The target was the C2 domain of rat synaptotagmin-5.

Target sequence: QLGRLQYSLDYDFQTGQLLVGILQAEGLAALDLGGSSDPYVSVYLLPDKRRRHETKVHRQTLNPHFGETFAFKVPYVELGGRVLVMAVYDFDRFSRNDAIGEVRVPMSSVNLGRPVQAWR

Starting binder sequence: SDGLSLEERKAAMRAELLDGMRYHFPRMLRDQAKNAGKKEGLDEQIEANIAAMRAYIVNRWRAEFGDEGVDEVERQFDEEEAKFRRKLAALQ

Structure prediction before any mutation:
């Protein structure tokens, strides 16, 4: 699990939205020693695997700068049972999308008092 | 021998929770100022949002310390809520 993802979390009690920023990644594909990667990130809140947000695909980079923010409408009373998944994929032109890695963040463990920014 | 007594840990959490209140209430106020005179019927939404914030604050405290001292956390919340409501009334 070499490589890491920089992300941000901010919960807005006024709108009932979790704001997830996918900022950048570093050291992708260093694990497999293959050629370039075309990374993108899929973001979703378990147990719901169907409602996902995806970043744009960044071609031929192991250190993409995504800079995208997604909103999930989730009332606070339901948020503590959710797990945020940020899964990094290599865009595969031959119909396979294998995840390079993922970060899982149980929302019960997140301090909602302030926006947080972290590397994982 | 952990460096902080129980009372020091409680005081630190009250300060942390207060900091959170002072982040979220002004955010709510800014949103209301942007919507001044636009959205009739938002009173129910504001009440629900304040209730969610209170639940978050109280749940954080209870997870760490149980019911002991919850009344002080609630009183702290009441003070910050009152400040918010005064400022909100001044916008209307």
């Amino acid at each position: 699990q070499l490589g890491r993802l920089q992300y941000s979390l901010d919960y807005d009690f006024q709108t009932g939205q979790l704001l997830v920023g996918i900022l950048q990644a570093e050291g992708l594909a260093a694990l497999d020693l293959g050629g370039s990667s075309d990374p993108y990130v899929s973001v979703y809140l378990l147990p719901d695997k169907r409602r996902r947000h995806e970043t744009k695909v960044h071609r031929q980079t192991l250190n993409p700068h995504f800079g995208e923010t997604f909103a999930f409408k989730v009332p606070y009373v339901e948020l503590g049972g959710r797990v945020l998944v940020m899964a990094v994929y290599d865009f595969d032109r031959f119909s396979r999308n294998d995840a390079i890695g993922e970060v899982r963040v149980p929302m019960s463990s997140v301090n909602l008092g302030r926006p947080v920014q972290a590397w994982r | 021998s952990d460096g902080l007594s129980l009372e020091e840990r409680k005081a630190a959490m009250r300060a942390e929770l207060l900091d959170g209140m002072r982040y979220h209430f002004p955010r709510m106020l800014r949103d209301q100022a942007k919507n001044a005179g636009k959205k009739e019927g938002l009173d129910e939404q504001i009440e629900a949002n304040i209730a969610a914030m209170r639940a978050y604050i109280v749940n954080r405290w209870r997870a760490e310390f149980g019911d002991e001292g919850v009344d002080e956390v609630e009183r702290q919340f009441d003070e910050e809520e009152a400040k918010f409501r005064r400022k909100l009334a001044a916008l209307q």

Every structure here was modelled, and every verdict on binding was predicted from those models rather than measured.

The first mutant was Asp31Asn/Tyr56Phe. On the binder's first helix, Asp31 lay against target Gln14, near the like charge of Asp12. On its second helix, Tyr56 nestled among target Phe13, Tyr76, Leu112 and Gly113, hydrogen bonding to Asn111 and the backbone of Leu112 and Gly113. Predicted binding was weaker than for the starting design. No reliable complex emerged, so the missing tyrosine hydroxyl was only a suspect.

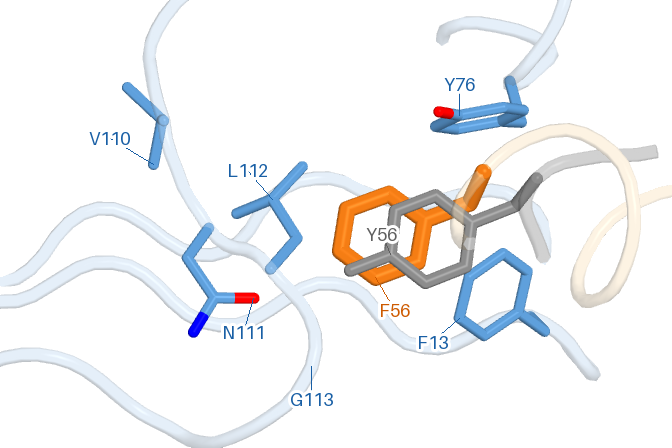
Tyr56Phe is shown among target Phe13, Tyr76, Asn111 and Leu112, with the old side chain gray, the new one orange and the target's residues blue. These views use one predicted model apiece and draw its polar contacts as dashes; the text counts only contacts that most of the models share.

Asp31Tyr/Ile46Leu replaced the same aspartate, along with a second-helix isoleucine that had no consistent partner. It came out ahead in the prediction and became the running best. Tyr31 rested on target Gln14 and Thr15, Leu46 grazed Gln14, and binder Met28 now reached target Phe13. Trading a repelling charge for a broad ring probably helped, although the two mutations were not separated.

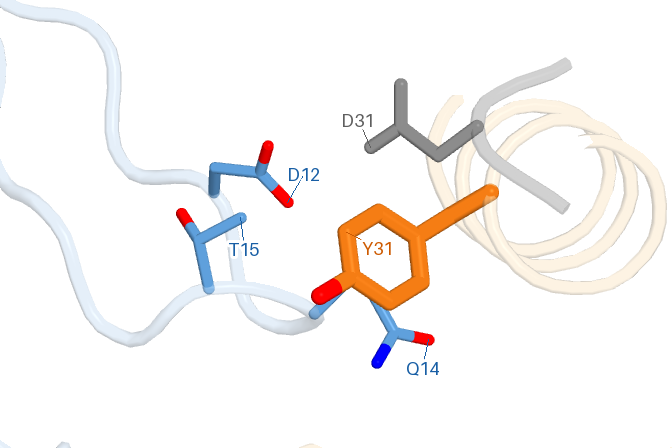
Asp31Tyr is shown beside target Asp12, Gln14 and Thr15.

Arg27Tyr/Tyr56Lys changed Tyr56 together with first-helix Arg27, which formed salt bridges with target Asp10 and Asp12 and a hydrogen bond to the backbone of Tyr11. The calculation strongly disfavored it. The binder could not be placed with confidence, plausibly because both a charge pairing and an aromatic anchor were gone.

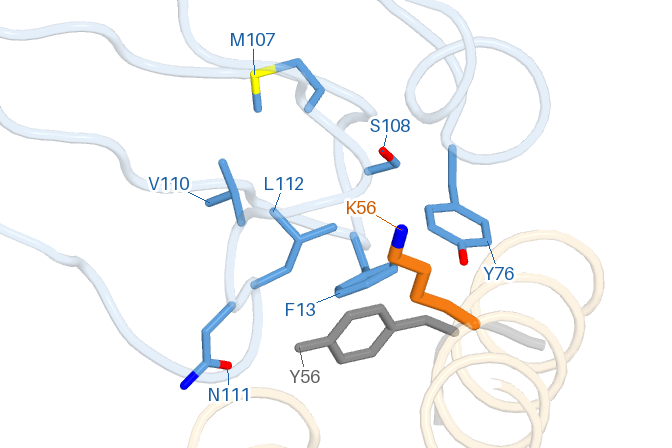
Tyr56Lys, laid onto the earlier design's pose, is shown near target Phe13, Tyr76 and Leu112.

His24Arg altered a first-helix residue that leaned on target Phe13 and Gly113 and bonded to the backbone of Leu112 and Gly113. It was inferior by the score. Arg24 kept those bonds and reached target Asp10 and Tyr11, but binder Arg27 lost its salt bridges. The neighboring arginines seemed to compete for one acidic patch.

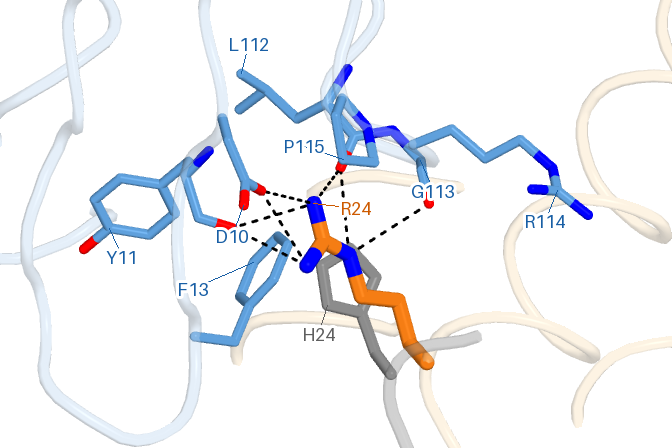
His24Arg is shown with target Asp10, Tyr11, Phe13, Leu112 and Gly113.

Asp19Glu lengthened a first-helix acid that paired with target Arg114. Predicted binding was essentially unchanged, and the running best stayed. Glu19 gave up the salt bridge and only brushed target Gly113, suggesting that this bridge contributed little.

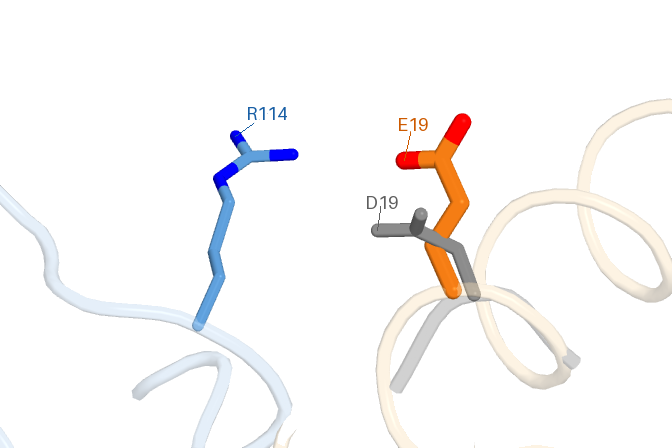
Asp19Glu is shown next to target Arg114.

Arg27Lys kept the positive charge facing target Asp10 and Asp12. It came out far behind in the prediction. Lys27 paired with Asp10 and touched target Gln14 but missed Asp12. Charge alone was apparently insufficient: arginine's flat, branched tip can span neighboring acids more readily than lysine's amine.

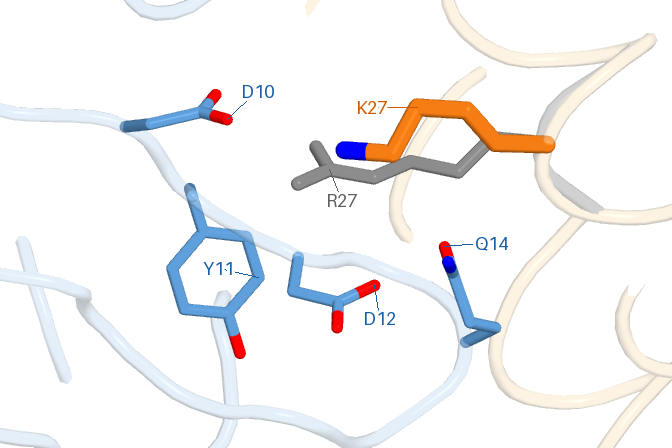
Arg27Lys is shown with target Asp10, Tyr11, Asp12 and Gln14.

Arg27Met offered those same target aspartates a long, neutral side chain. This was expected to hurt badly. The model settled on no dependable arrangement, consistent with the arginine's salt bridges helping to position the binder.

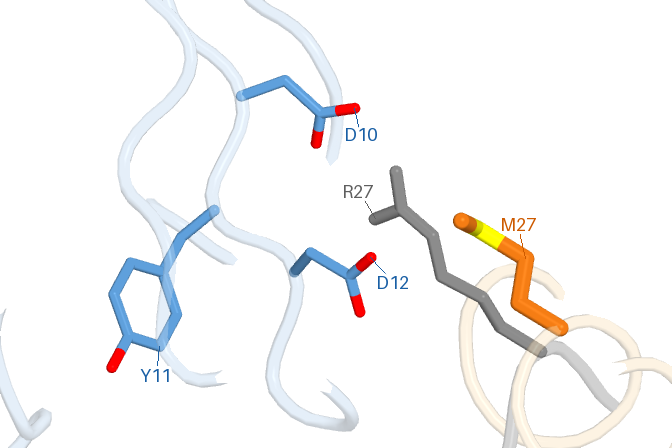
Arg27Met is shown with target Asp10, Tyr11 and Asp12.

Met53Leu changed a second-helix residue lying against target Phe13. The calculation favored it, and it joined the running best. Leu53 touched the same ring, so the contacts did not explain the gain. Perhaps the less flexible leucine gave up less freedom on packing.

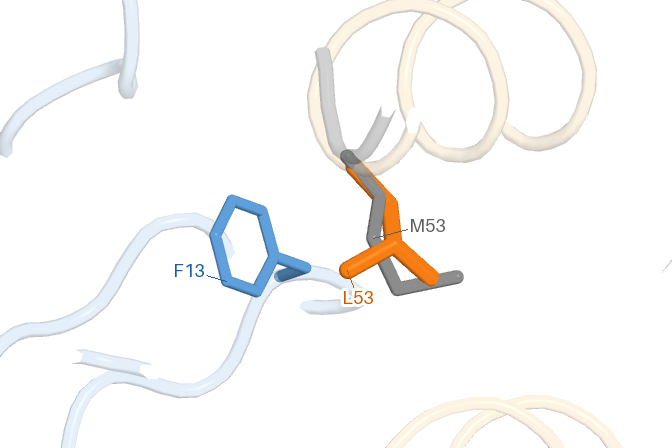
Met53Leu is shown against target Phe13.

Gly20His/Met28Ser involved the first helix, where Gly20 skimmed target Gly113 and Met28 met Phe13. Predicted binding was much weaker. His20 pressed on target Gly113 and Arg114, Ser28 bonded to Gln14, and binder Arg27 lost hold of target Asp12. Added bulk at a close approach may have shifted the helix, or the loss of nonpolar cover on Phe13 may have mattered.

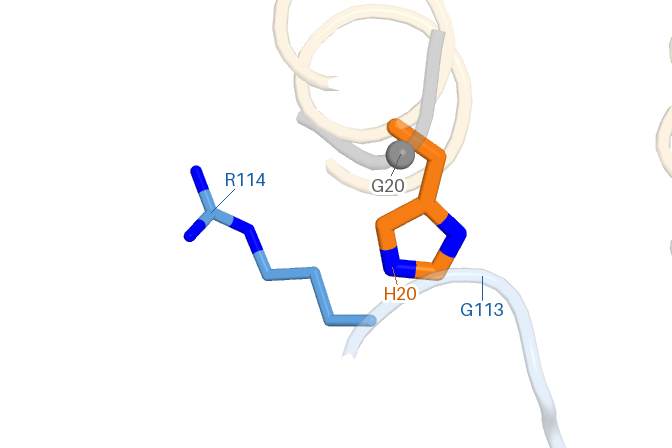
Gly20His is shown beside target Gly113 and Arg114.

Asp19Arg/Tyr23Leu reversed the charge opposite target Arg114 and replaced a first-helix ring resting on Arg114 and Pro115. This mutant fell behind in the prediction. Arg19 scarcely reached target Gly113, Leu23 retained only Arg114, and binder Arg27 again parted from target Asp12. Since Asp19Glu had shed its salt bridge harmlessly, charge repulsion, reduced packing or the disturbance of Arg27 seemed likelier causes.

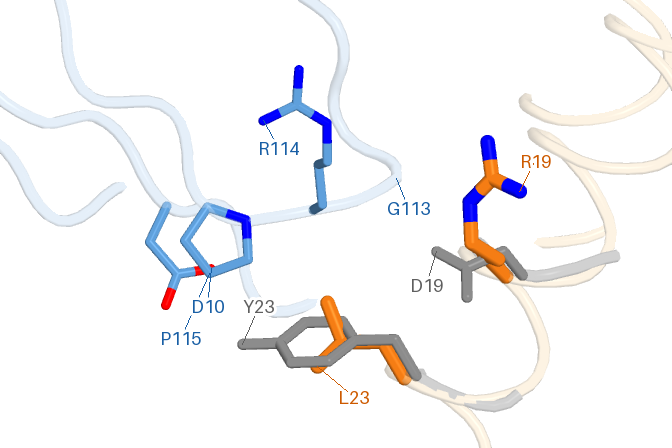
Asp19Arg and Tyr23Leu are shown with target Asp10, Gly113, Arg114 and Pro115.

Tyr31Leu/Asn59Pro exchanged the ring on target Gln14 and Thr15 and a second-helix asparagine hydrogen bonded to target Tyr76. It was markedly inferior by the score, and no trustworthy complex was obtained. Proline lacks the backbone hydrogen that a helix needs and may have distorted this one, though the leucine could have shared the blame.

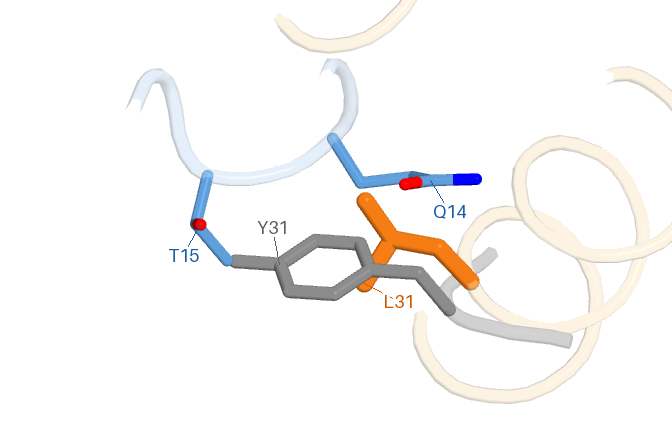
Tyr31Leu is shown with target Gln14 and Thr15.

His24Met/Arg27Glu replaced the histidine beside target Phe13, Leu112 and Gly113, and the arginine spanning Asp10 and Asp12. Predicted binding was far weaker. The binder's placement was uncertain, but an acid facing other acids would likely be repelled, and methionine could not supply histidine's hydrogen bond.

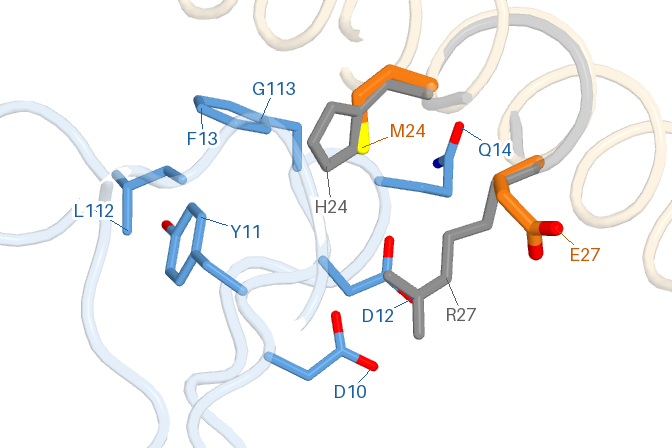
His24Met and Arg27Glu, laid onto the earlier design's pose, are shown near target Asp10, Asp12, Phe13 and Leu112.

His24Asn/Tyr56His shrank two residues that both contacted target Phe13 and the backbone around Leu112. It was heavily disfavored by the calculation. His56 preserved the tyrosine's hydrogen bonds and much of its packing, while Asn24 held only the backbone of target Gly113. Binder positions 24 and 28 both left Phe13, hinting that polar bonds could not make up for poorer enclosure of that ring.

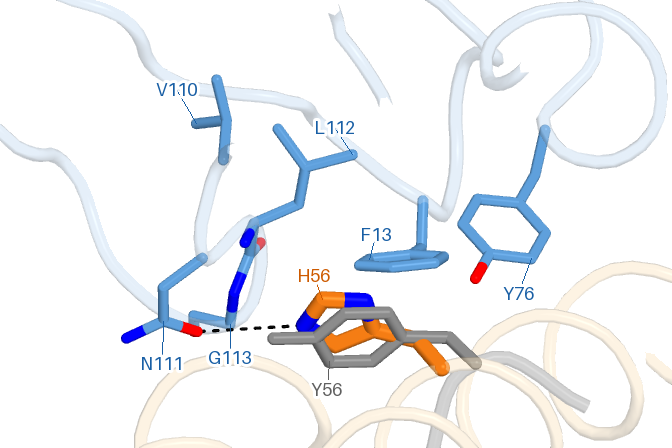
Tyr56His is shown among target Phe13, Tyr76, Asn111, Leu112 and Gly113.

Asn49Ser/Asn59Asp lay on the second helix, where Asn49 touched target Phe13 and Gln14 and bonded to the latter's backbone, and Asn59 bonded to Tyr76. The pair was superior by the score and was carried forward. Ser49 hydrogen bonded to the backbone of both Phe13 and Gln14, Asp59 kept Tyr76, and binder Gln45 gained a bond to the Gln14 backbone. The smaller serine may have fitted this loop more closely, but neither mutation was tested alone.

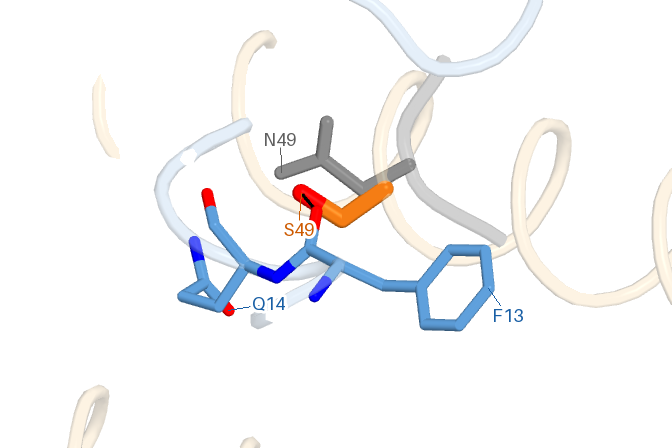
Asn49Ser is shown beside target Phe13 and Gln14.

Tyr31Leu/Leu53Val put smaller side chains at the contacts with target Gln14 and Thr15 and with Phe13, respectively. The change was expected to hurt. Leu31 no longer reached Thr15, and although Val53 still met Phe13, binder Met28 did not. Looser packing around this loop was the probable cost.

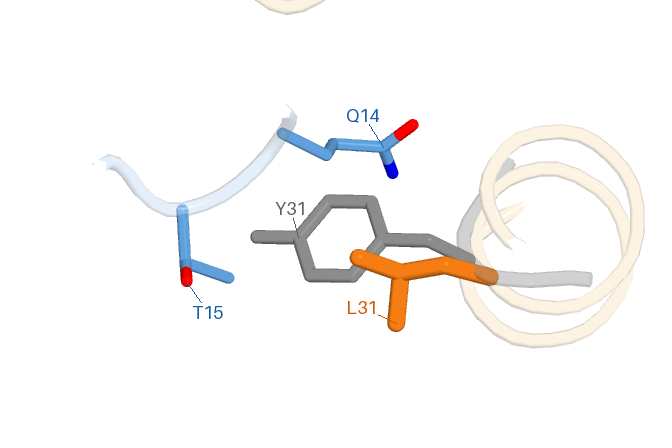
Tyr31Leu is shown alongside target Gln14 and Thr15.

His24Gln/Ser49Ala changed two partners of the target backbone, His24 at Leu112 and Gly113, and Ser49 at Phe13 and Gln14. The prediction put it about level with the running best, which was retained. Gln24 kept the histidine's bonds and its Phe13 contact and added a bond to the backbone of target Tyr11, while Ala49 simply rested on Gln14. Either the serine's bonds were dispensable, or gains and losses cancelled.

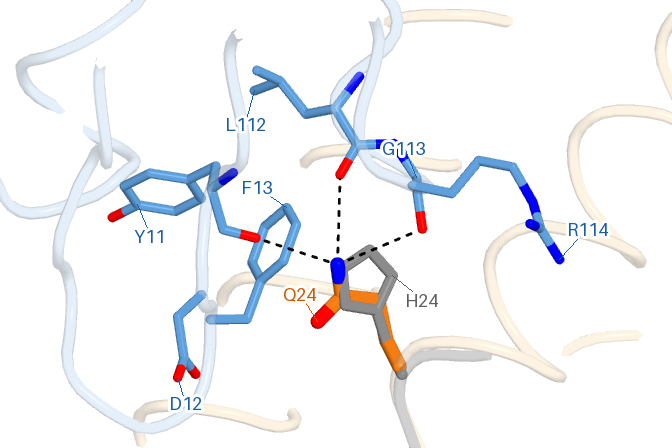
His24Gln is shown with target Tyr11, Phe13, Leu112 and Gly113.

Arg27Asn/Tyr56Ile placed a short amide at the site bridging target Asp10 and Asp12, and a branched hydrocarbon where the tyrosine met Phe13, Tyr76 and the Asn111 loop. It trailed by a wide margin in the prediction. No convincing bound structure resulted, presumably because neither replacement could reproduce the original reach and bonding.

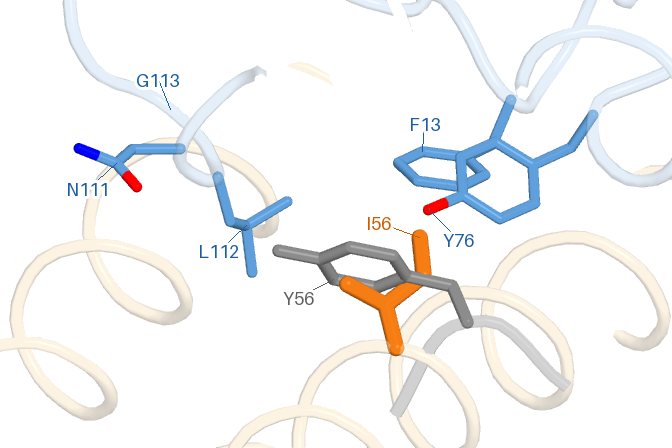
Tyr56Ile is shown among target Phe13, Tyr76, Asn111, Leu112 and Gly113.

Tyr31Thr/Asp59Ser substituted small hydroxyl side chains for the ring on target Gln14 and Thr15 and the acid bonded to Tyr76. The calculation disfavored it. Thr31 touched only Gln14, and Ser59 hardly met Tyr76. Both appeared too short for their former partners.

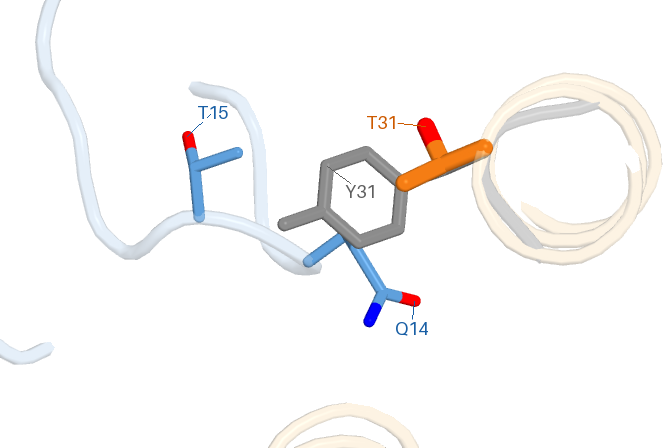
Tyr31Thr is shown with target Gln14 and Thr15.

Glu16Ser/Ser49Glu swapped a first-helix glutamate bonded to target Asn111 with the serine at the backbone of target Phe13 and Gln14. Predicted binding was very much weaker. Ser16 found no lasting contact, and Glu49 lay against the loop without hydrogen bonding. Since the Ala49 mutant had lost the same bonds at both positions without a net penalty, a bulky charge against the loop was the likelier problem.

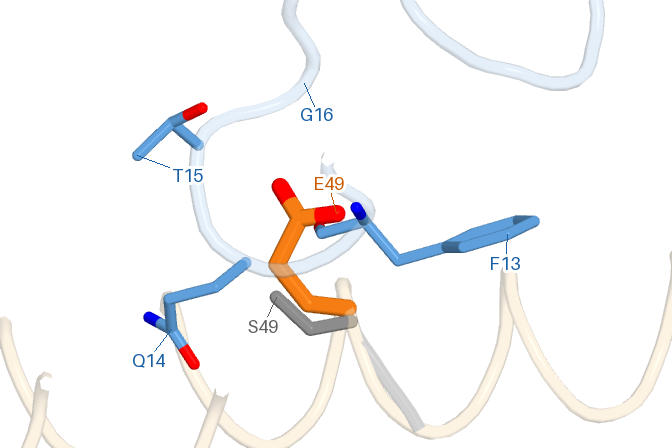
Ser49Glu is shown beside target Phe13, Gln14, Thr15 and Gly16.

The best design overall carried Asp31Tyr/Ile46Leu/Asn49Ser/Met53Leu/Asn59Asp. It came out far ahead of the start in the prediction, with a confidently modelled interface.

Its sequence was: SDGLSLEERKAAMRAELLDGMRYHFPRMLRYQAKNAGKKEGLDEQLEASIAALRAYIVDRWRAEFGDEGVDEVERQFDEEEAKFRRKLAALQ

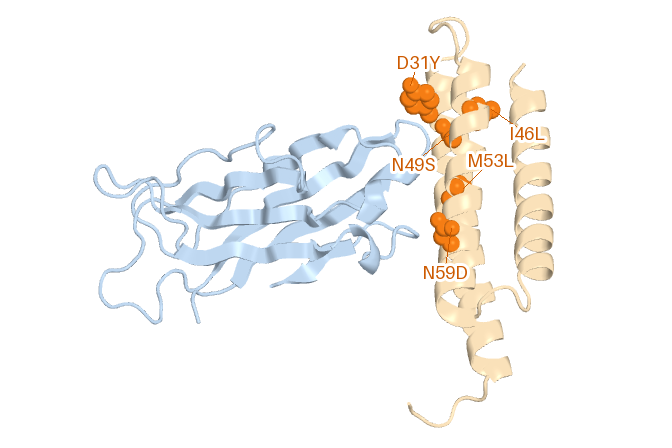
The whole final complex is shown with the target pale blue, the binder pale orange and the side chains that differ from the start as orange spheres.

Against this target, the predictions most clearly favored arginine at binder position 27, spanning target Asp10 and Asp12, where even lysine fell far short. They also favored enclosing target Phe13 with binder Met28, Leu53 and Tyr56. That tyrosine combined packing with hydrogen bonds to the target loop from Asn111 to Gly113, and every mutant replacing it did worse, though always alongside another mutation. Binder position 24 suited a residue that could both touch Phe13 and bond to that loop's backbone, meaning histidine or possibly glutamine.

Around this center, on the evidence of paired mutations, the calculations preferred tyrosine at binder position 31 over target Gln14 and Thr15, a small residue at 49, and a hydrogen bond partner for target Tyr76 at 59. The salt bridge from binder position 19 appeared optional. The predictions argued against a competing arginine at 24 and changes that pulled Arg27 off target Asp12, and more tentatively against bulk at 20, a large acid at 49 and proline within the second helix.